# Nanobody substitutions at the surface of a Streptomyces DUF4232 protein

The site on this DUF4232 domain-containing protein from Streptomyces posed a problem of mixed chemistry. Aromatic and aliphatic side chains lay among charged and polar ones, so a binder had to bury nonpolar surface without stranding groups that need hydrogen bonds. All structures and effects described here are predictions from a structural model, plausible but unverified by experiment.

Target sequence: MNYMVLEVNNHAGVDCNMPGFPRLRFDDAQAATPVYEDSKPQAVVTLAPGETAYAAIRTSSADGSGQNGYKATSLEVFLEGSDDSKSVELPGGSVYIDENAQVTYWQSDLSNALD

Starting nanobody sequence: EVQLVESGGGLVQAGDSLRLSCTASGRISRRRAIAWFRQAPGKEREFVSVIYRRRGLADYADSVRGRFSISADSAKNTVYLQMNSLKPEDTAVYYCAVAKEGDYDRYRSEGGYAHWGQGTQVTVSS

Predicted starting complex, target first:
């Protein structure tokens, strides 16, 4: 598997906007994971109470053509407009990351994140 | 109507490699995933691998992870399954199929797929 999906659920009693994309830091990486610009939604995703937003992270090329790959053991996620990060548990404790890593903008549907 | 044709099956020894091909006879939207399934005698058809061709996102069944690799060649309208370190347990008829439109949630279930090919036999002797 060369991808992961981030999910954010709106537990508040009011609508919540999800602008932009999650900023990701794998281990001590100095640069954030690049965004897949073609995933930019036509309008900012808004979550009603109980709704979920999705972002897909491609961690590496499926064909192994990526360079400077390494095994990351931690992931920090920063939401737009927040100084706080959240640590996300990696499936299996680690993930292979290469130069072809990218993350989508927030999406209202899982299918749009995986597209 | 789209038709899928599998090829590349055969008889090999344990530890050998094979590459299967799945070629579409018509146009398939790039948004629709393509998957490989397999069926051993007396068993149900089981998920092997899937590719979302637009961005090259791929997933595998645990039994083949690290040994099999899925890829696509859009110019040839073909999806490949590279099978390395083959084991007798990999003996099966291998099928490819395309995900039903808008049905991304069921990518590991055969019910999420349509336009099944006729299959290609892979036999791995010990």
């Amino acid at each position: 598997m060369n991808y992961m999906v981030l999910e954010v659920n709106n537990h508040a009693g009011v609508d919540c906007n999800m602008p932009g994309f999650p900023r990701l830091r794998f281990d001590d990486a100095q640069a954030a994971t690049p965004v897949y610009e073609d995933s930019k939604p036509q309008a900012v995703v808004t979550l009603a109470p109980g709704e979920t937003a999705y972002a897909a992270i491609r961690t590496s090329s499926a064909d192994g053509s990526g360079q400077n790959g390494y095994k990351a053991t931690s992931l920090e996620v920063f939401l737009e407009g927040s100084d706080d990060s959240k640590s996300v548990e990696l499936p299996g404790g680690s993930v292979y990351i290469d130069e072809n890593a990218q993350v989508t903008y927030w999406q209202s549907d899982l299918s749009n994140a995986l597209d | 109507e789209v038709q899928l044709v599998e090829s590349g099956g055969g008889l090999v020894q344990a530890g050998d490699s094979l590459r299967l091909s799945c070629t579409a006879s018509g146009r398939i939207s790039r948004r629709r995933a393509i998957a490989w399934f397999r069926q051993a005698p007396g068993k149900e058809r089981e998920f092997v691998s899937v590719i979302y061709r637009r961005r090259g996102l791929a997933d595998y069944a645990d039994s083949v992870r690290g040994r099999f690799s899925i890829s696509a060649d859009s110019a040839k309208n073909t999806v490949y399954l590279q099978m390395n370190s083959l084991k007798p347990e990999d003996t099966a008829v291998y099928y490819c199929a395309v995900a039903k439109e808008g049905d991304y949630d069921r990518y590991r279930s055969e019910g999420g797929y349509a336009h099944w090919g006729q299959g290609t036999q892979v036999t791995v002797s010990s």

Residues are numbered sequentially along each chain, not by an antibody scheme. Every substitution was in the binder, and each mutant was compared with the working design, the best obtained up to that point.

## 1. R55→F

The R55→F mutant showed far better predicted binding. The starting nanobody had no reliable docked position, whereas F55, in CDR2, lay against target Y36, A56, R58, Q102 and T104, with a backbone hydrogen bond to R58. A neutral ring probably suited this patch better than a positive charge beside the target's arginine. This became the working design.

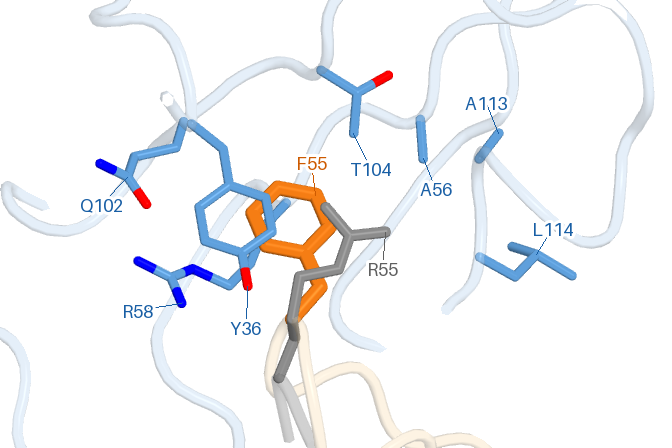
R55→F near target Y36, A56, R58 and T104, with the old side chain gray, the new one orange and target residues blue. Throughout, dashed lines are the polar contacts of just the one model drawn; a bond that most other predictions lack is treated as absent in the text.

## 2. D103→S

Introducing D103→S left predicted binding about the same. Neither aspartate nor serine at this CDR3 position touched the target consistently, so the charge seemed dispensable. The working design was unchanged.

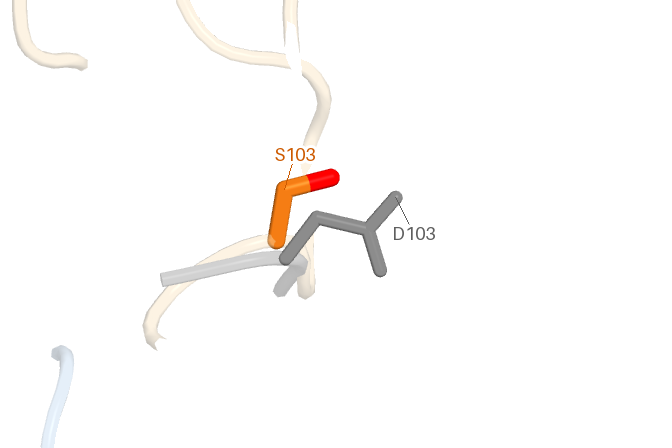
D103→S, with no target residue close enough to be drawn.

## 3. F55→Y

F55→Y was a probable impairment and was not kept. The ring's packing around target Y36 and R58 gave way to an uncertain pose. The added hydroxyl may have lacked room or a hydrogen-bonding partner.

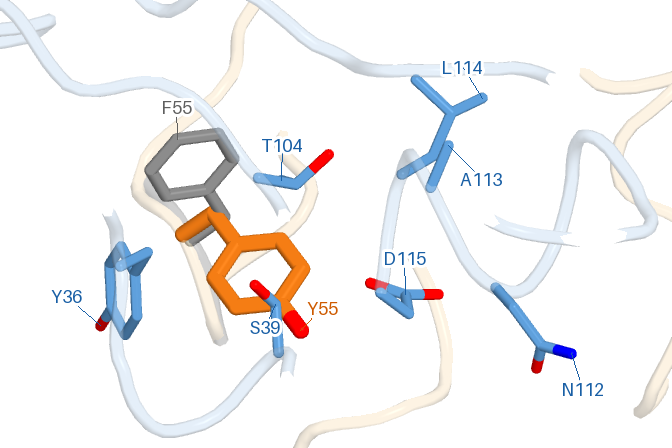
F55→Y with target Y36, S39, T104 and L114.

## 4. A33→Q

Upon A33→Q, the complex was predicted to form less readily, and alanine was retained. Neither residue at this CDR1 position made lasting contact with the target, so the contacts did not explain the loss.

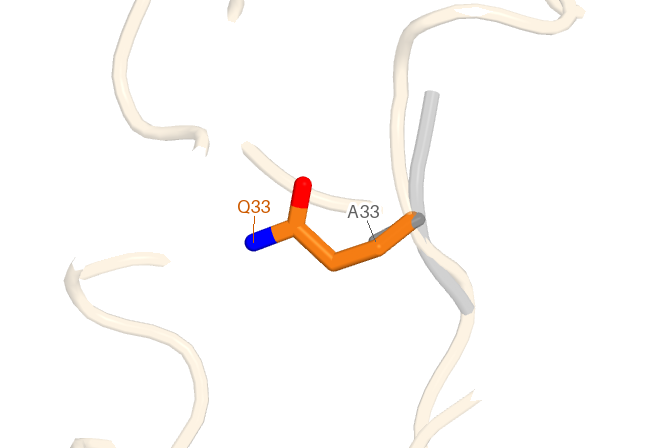
A33→Q, with no target residue near enough to appear.

## 5. L57→I

With L57→I, the binder was expected to bind far less avidly. L57, in CDR2, had nestled against target Y3, R58 and L114, while the isoleucine mutant could not be placed reliably. These residues are isomers, so the position apparently demanded leucine's shape as well as its hydrophobicity.

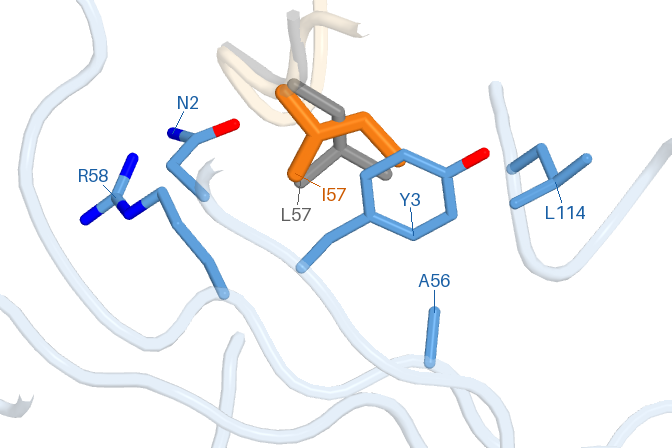
L57→I with target Y3, R58 and L114.

## 6. L57→K

The L57→K mutant's modelled grip was far looser, and no dependable pose remained. Lysine probably matched leucine's contacts poorly, bringing a flexible, charged chain to target Y3 and L114 and a like charge near target R58.

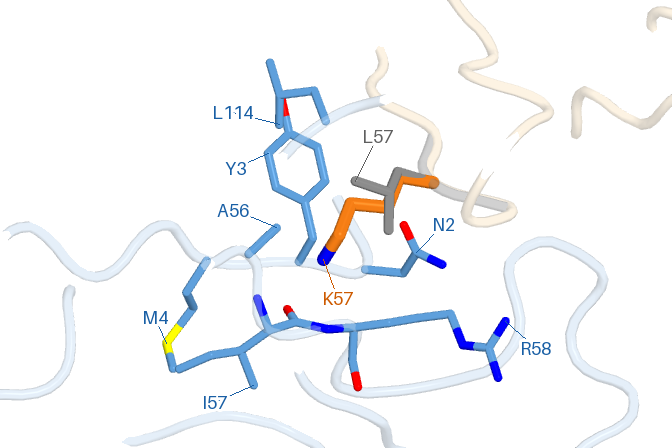
L57→K laid onto the earlier design's pose, with target Y3, R58 and L114.

## 7. R54→F

The R54→F mutant showed much poorer predicted binding and no settled pose. R54, in CDR2, had made a backbone hydrogen bond to target Y36, bonded to the backbone of target D38 and rested against target D115. Phenylalanine's side chain cannot donate hydrogen bonds, a likely handicap on this acidic edge.

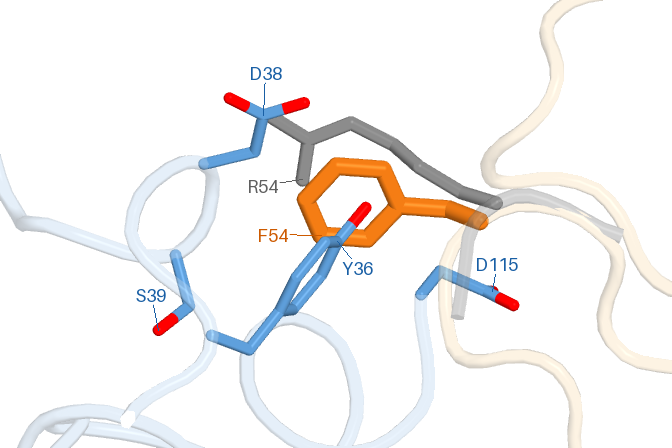
R54→F laid onto the earlier design's pose, with target Y36, D38, S39 and D115.

## 8. R32→Y/A33→Y/F55→S

Introducing R32→Y/A33→Y/F55→S weakened predicted binding greatly and left the docking uncertain. Binder R32 and A33 had made no consistent contact, whereas F55 had covered the patch around target Y36 and R58. Losing that ring was a plausible cause, although the new tyrosines could have contributed.

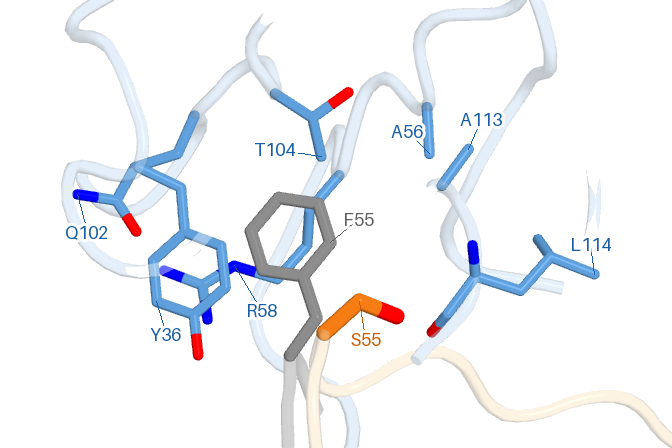
F55→S laid onto the earlier design's pose, with target Y36, A56, R58 and T104.

## 9. G56→A/D59→L

G56→A/D59→L was a probable severe impairment, with no credible pose. In CDR2, G56 had made a backbone hydrogen bond to target N2, and D59 had lain against target M1. Alanine may have strained a turn that needed glycine, or leucine may have suited the target's N-terminus poorly; the two effects were not separated.

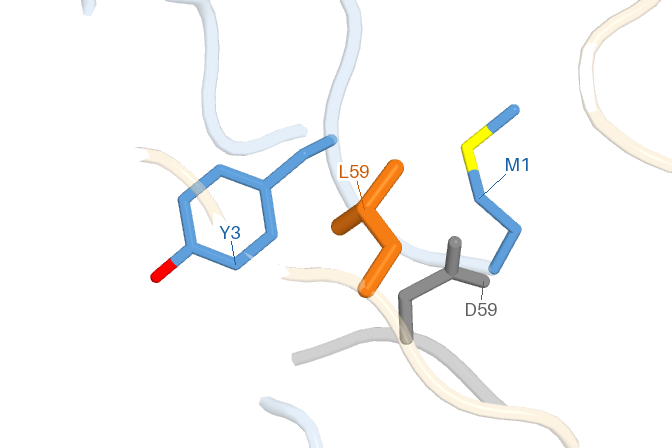
D59→L with target M1 and Y3.

## 10. L57→R

Upon L57→R, the modelled complex formed far less readily and had no well-defined arrangement. Like isoleucine and lysine, arginine did not reproduce leucine's fit against target Y3, R58 and L114. Shape probably mattered in each case, here compounded by charge repulsion.

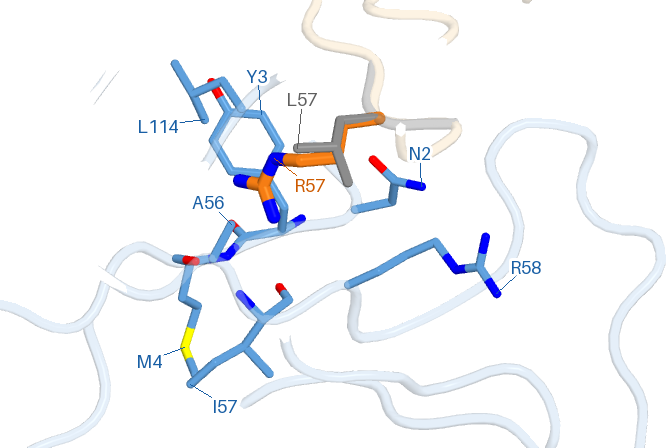
L57→R laid onto the earlier design's pose, with target Y3, R58 and L114.

## 11. R30→D/Y104→A

With R30→D/Y104→A, the binder was expected to bind more avidly. In CDR3, Y104 had touched target S111, whereas A104 touched both L110 and S111, perhaps because a smaller residue let the loop approach that helix. Position 30, in CDR1, made no regular contact with either charge. Neither substitution could be credited alone, and both entered the working design.

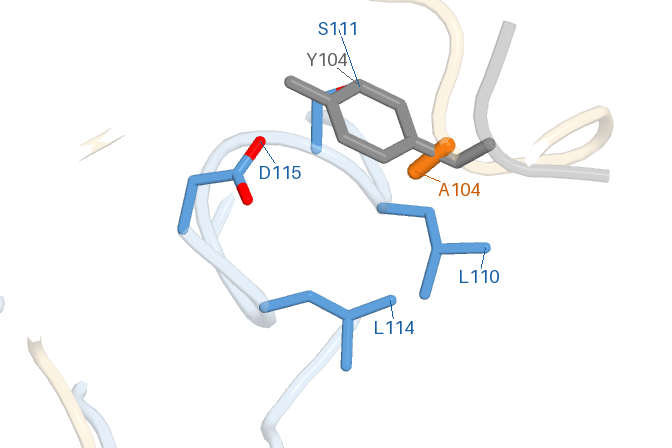
Y104→A with target L110, S111, L114 and D115.

## 12. F55→S/D59→Y

The F55→S/D59→Y mutant's predicted grip was far looser, and its position was unresolved. F55 had by then also reached target V103, and D59 had contacted target M1 and Y3. Serine was presumably too small to replace the ring, though the bulk of Y59 may also have interfered.

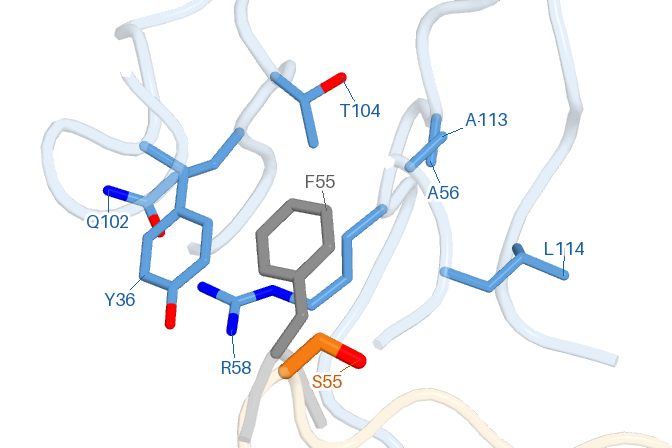
F55→S laid onto the earlier design's pose, with target Y36, R58, Q102 and T104.

## 13. Y52→K/F55→L/A58→L

The Y52→K/F55→L/A58→L mutant showed far poorer predicted binding and could not be docked with confidence. Previously, binder Y52 had leaned on target L114, F55 had filled its patch, and binder A58 had made a backbone hydrogen bond to target N2. A charge beside L114, the missing ring or crowding near N2 could each have been responsible.

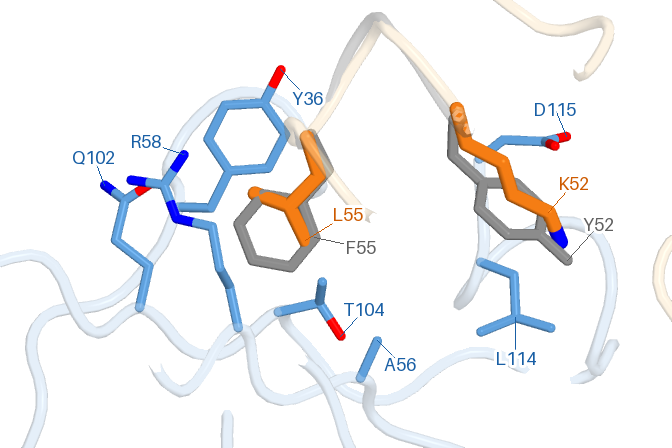
F55→L and Y52→K with target Y36, R58, T104 and L114.

## 14. A58→G

Introducing A58→G weakened predicted binding, so alanine stayed. Glycine kept the hydrogen bonding to target N2 and added a backbone-to-backbone bond, while binder R54 regained contact with target D115. These contacts did not account for the decline, which may have reflected a more flexible CDR2.

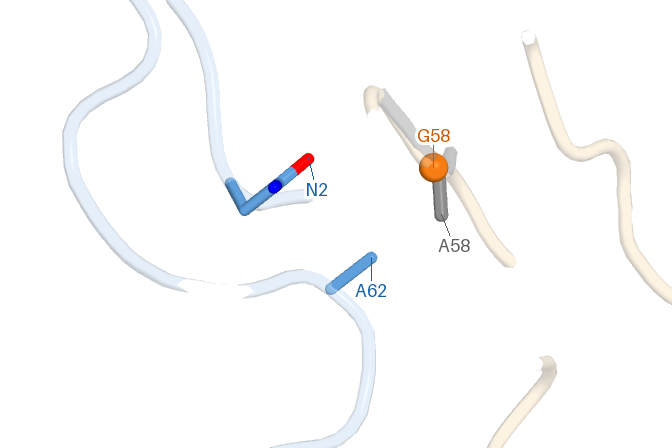
A58→G with target N2 and A62.

## 15. A33→G/Y52→N

A33→G/Y52→N was probably strongly detrimental, and no reliable pose was found. Binder A33 had only grazed target D115, while Y52 had rested on target L114. Small, polar asparagine was likely a poor partner for that leucine, although glycine might also have loosened CDR1.

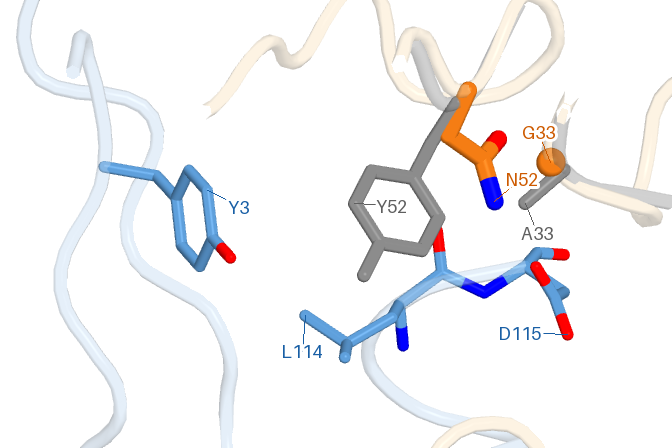
Y52→N and A33→G laid onto the earlier design's pose, with target Y3, L114 and D115.

## 16. A33→P/Y52→L

Upon A33→P/Y52→L, the complex was predicted to form about as readily, and the working design stood. L52 preserved the contact with target L114, suggesting that an aliphatic side chain could serve there, while P33 made no steady contact. Binder R54 gained packing on target D115, binder G102 made a backbone hydrogen bond to target S111, and contact with target L110 passed from binder A104 to D105.

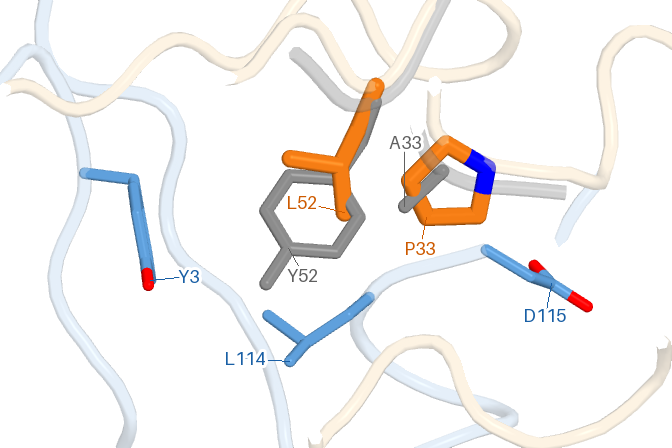
Y52→L and A33→P with target Y3, L114 and D115.

## 17. Y52→L/D103→S/G112→A

With Y52→L/D103→S/G112→A, the binder was expected to bind more avidly, and all three were adopted. L52 only brushed target L114 and D115, S103 grazed target S111 as aspartate had, and binder position 112 remained without steady contact. Binder R54, G102 and D105 gained the same contacts as in mutant 16, while A104 lost its packing on target L110 and S111. Those gains had not sufficed before, so the contacts left the improvement unexplained. G112→A might have stiffened CDR3, but it was never examined alone.

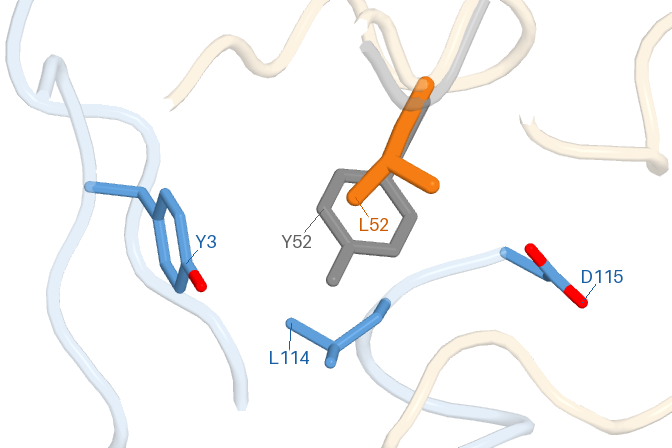
Y52→L with target Y3, L114 and D115.

## The final design and the target's preferences

Mutant 17 was the best design overall. It carried R30→D/Y52→L/R55→F/D103→S/Y104→A/G112→A, had a confidently modelled interface, and was predicted to bind far better than the starting nanobody.

Final sequence: EVQLVESGGGLVQAGDSLRLSCTASGRISDRRAIAWFRQAPGKEREFVSVILRRFGLADYADSVRGRFSISADSAKNTVYLQMNSLKPEDTAVYYCAVAKEGSADRYRSEGAYAHWGQGTQVTVSS

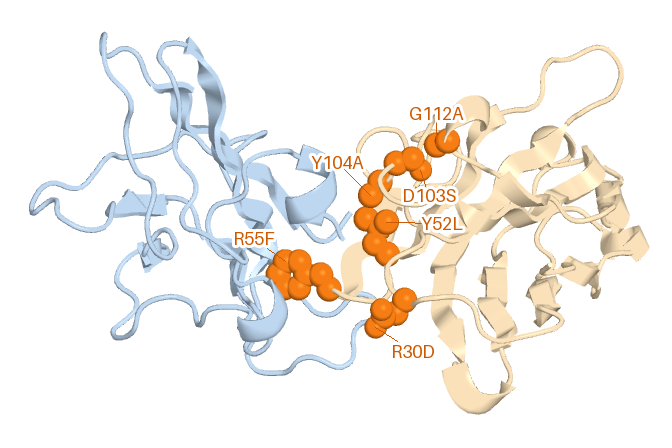
The final complex, with the target pale blue, the binder pale orange and side chains that differ from the start as orange spheres.

The predictions favored an interface carried by binder residues 54 to 59 of CDR2. They called for phenylalanine at 55, against target Y36, A56, R58, Q102, V103 and T104, and leucine at 57, against target Y3, R58 and L114. Arginine at 54 supplied hydrogen-bond donors for the backbone of target D38 and D115. The small binder residues G56 and A58 made backbone hydrogen bonds to target N2, and D59 lay against target M1.

CDR3 provided support. Binder G102 and A104 made backbone hydrogen bonds to target S111, D105 packed against target L110 and S111, and Y107 both contacted and hydrogen-bonded to target Y3. A small residue at binder position 104 and tyrosine or leucine at 52 were compatible with good predicted binding, though neither preference was isolated.

The predictions disfavored arginine or tyrosine at binder position 55, isoleucine or a positive charge at 57, phenylalanine at 54, glycine at 58 and glutamine at 33. Serine or leucine at 55, lysine or asparagine at 52, alanine at 56, and leucine or tyrosine at 59 or leucine at 58 appeared only in combinations that fared badly, so the case against each was weaker.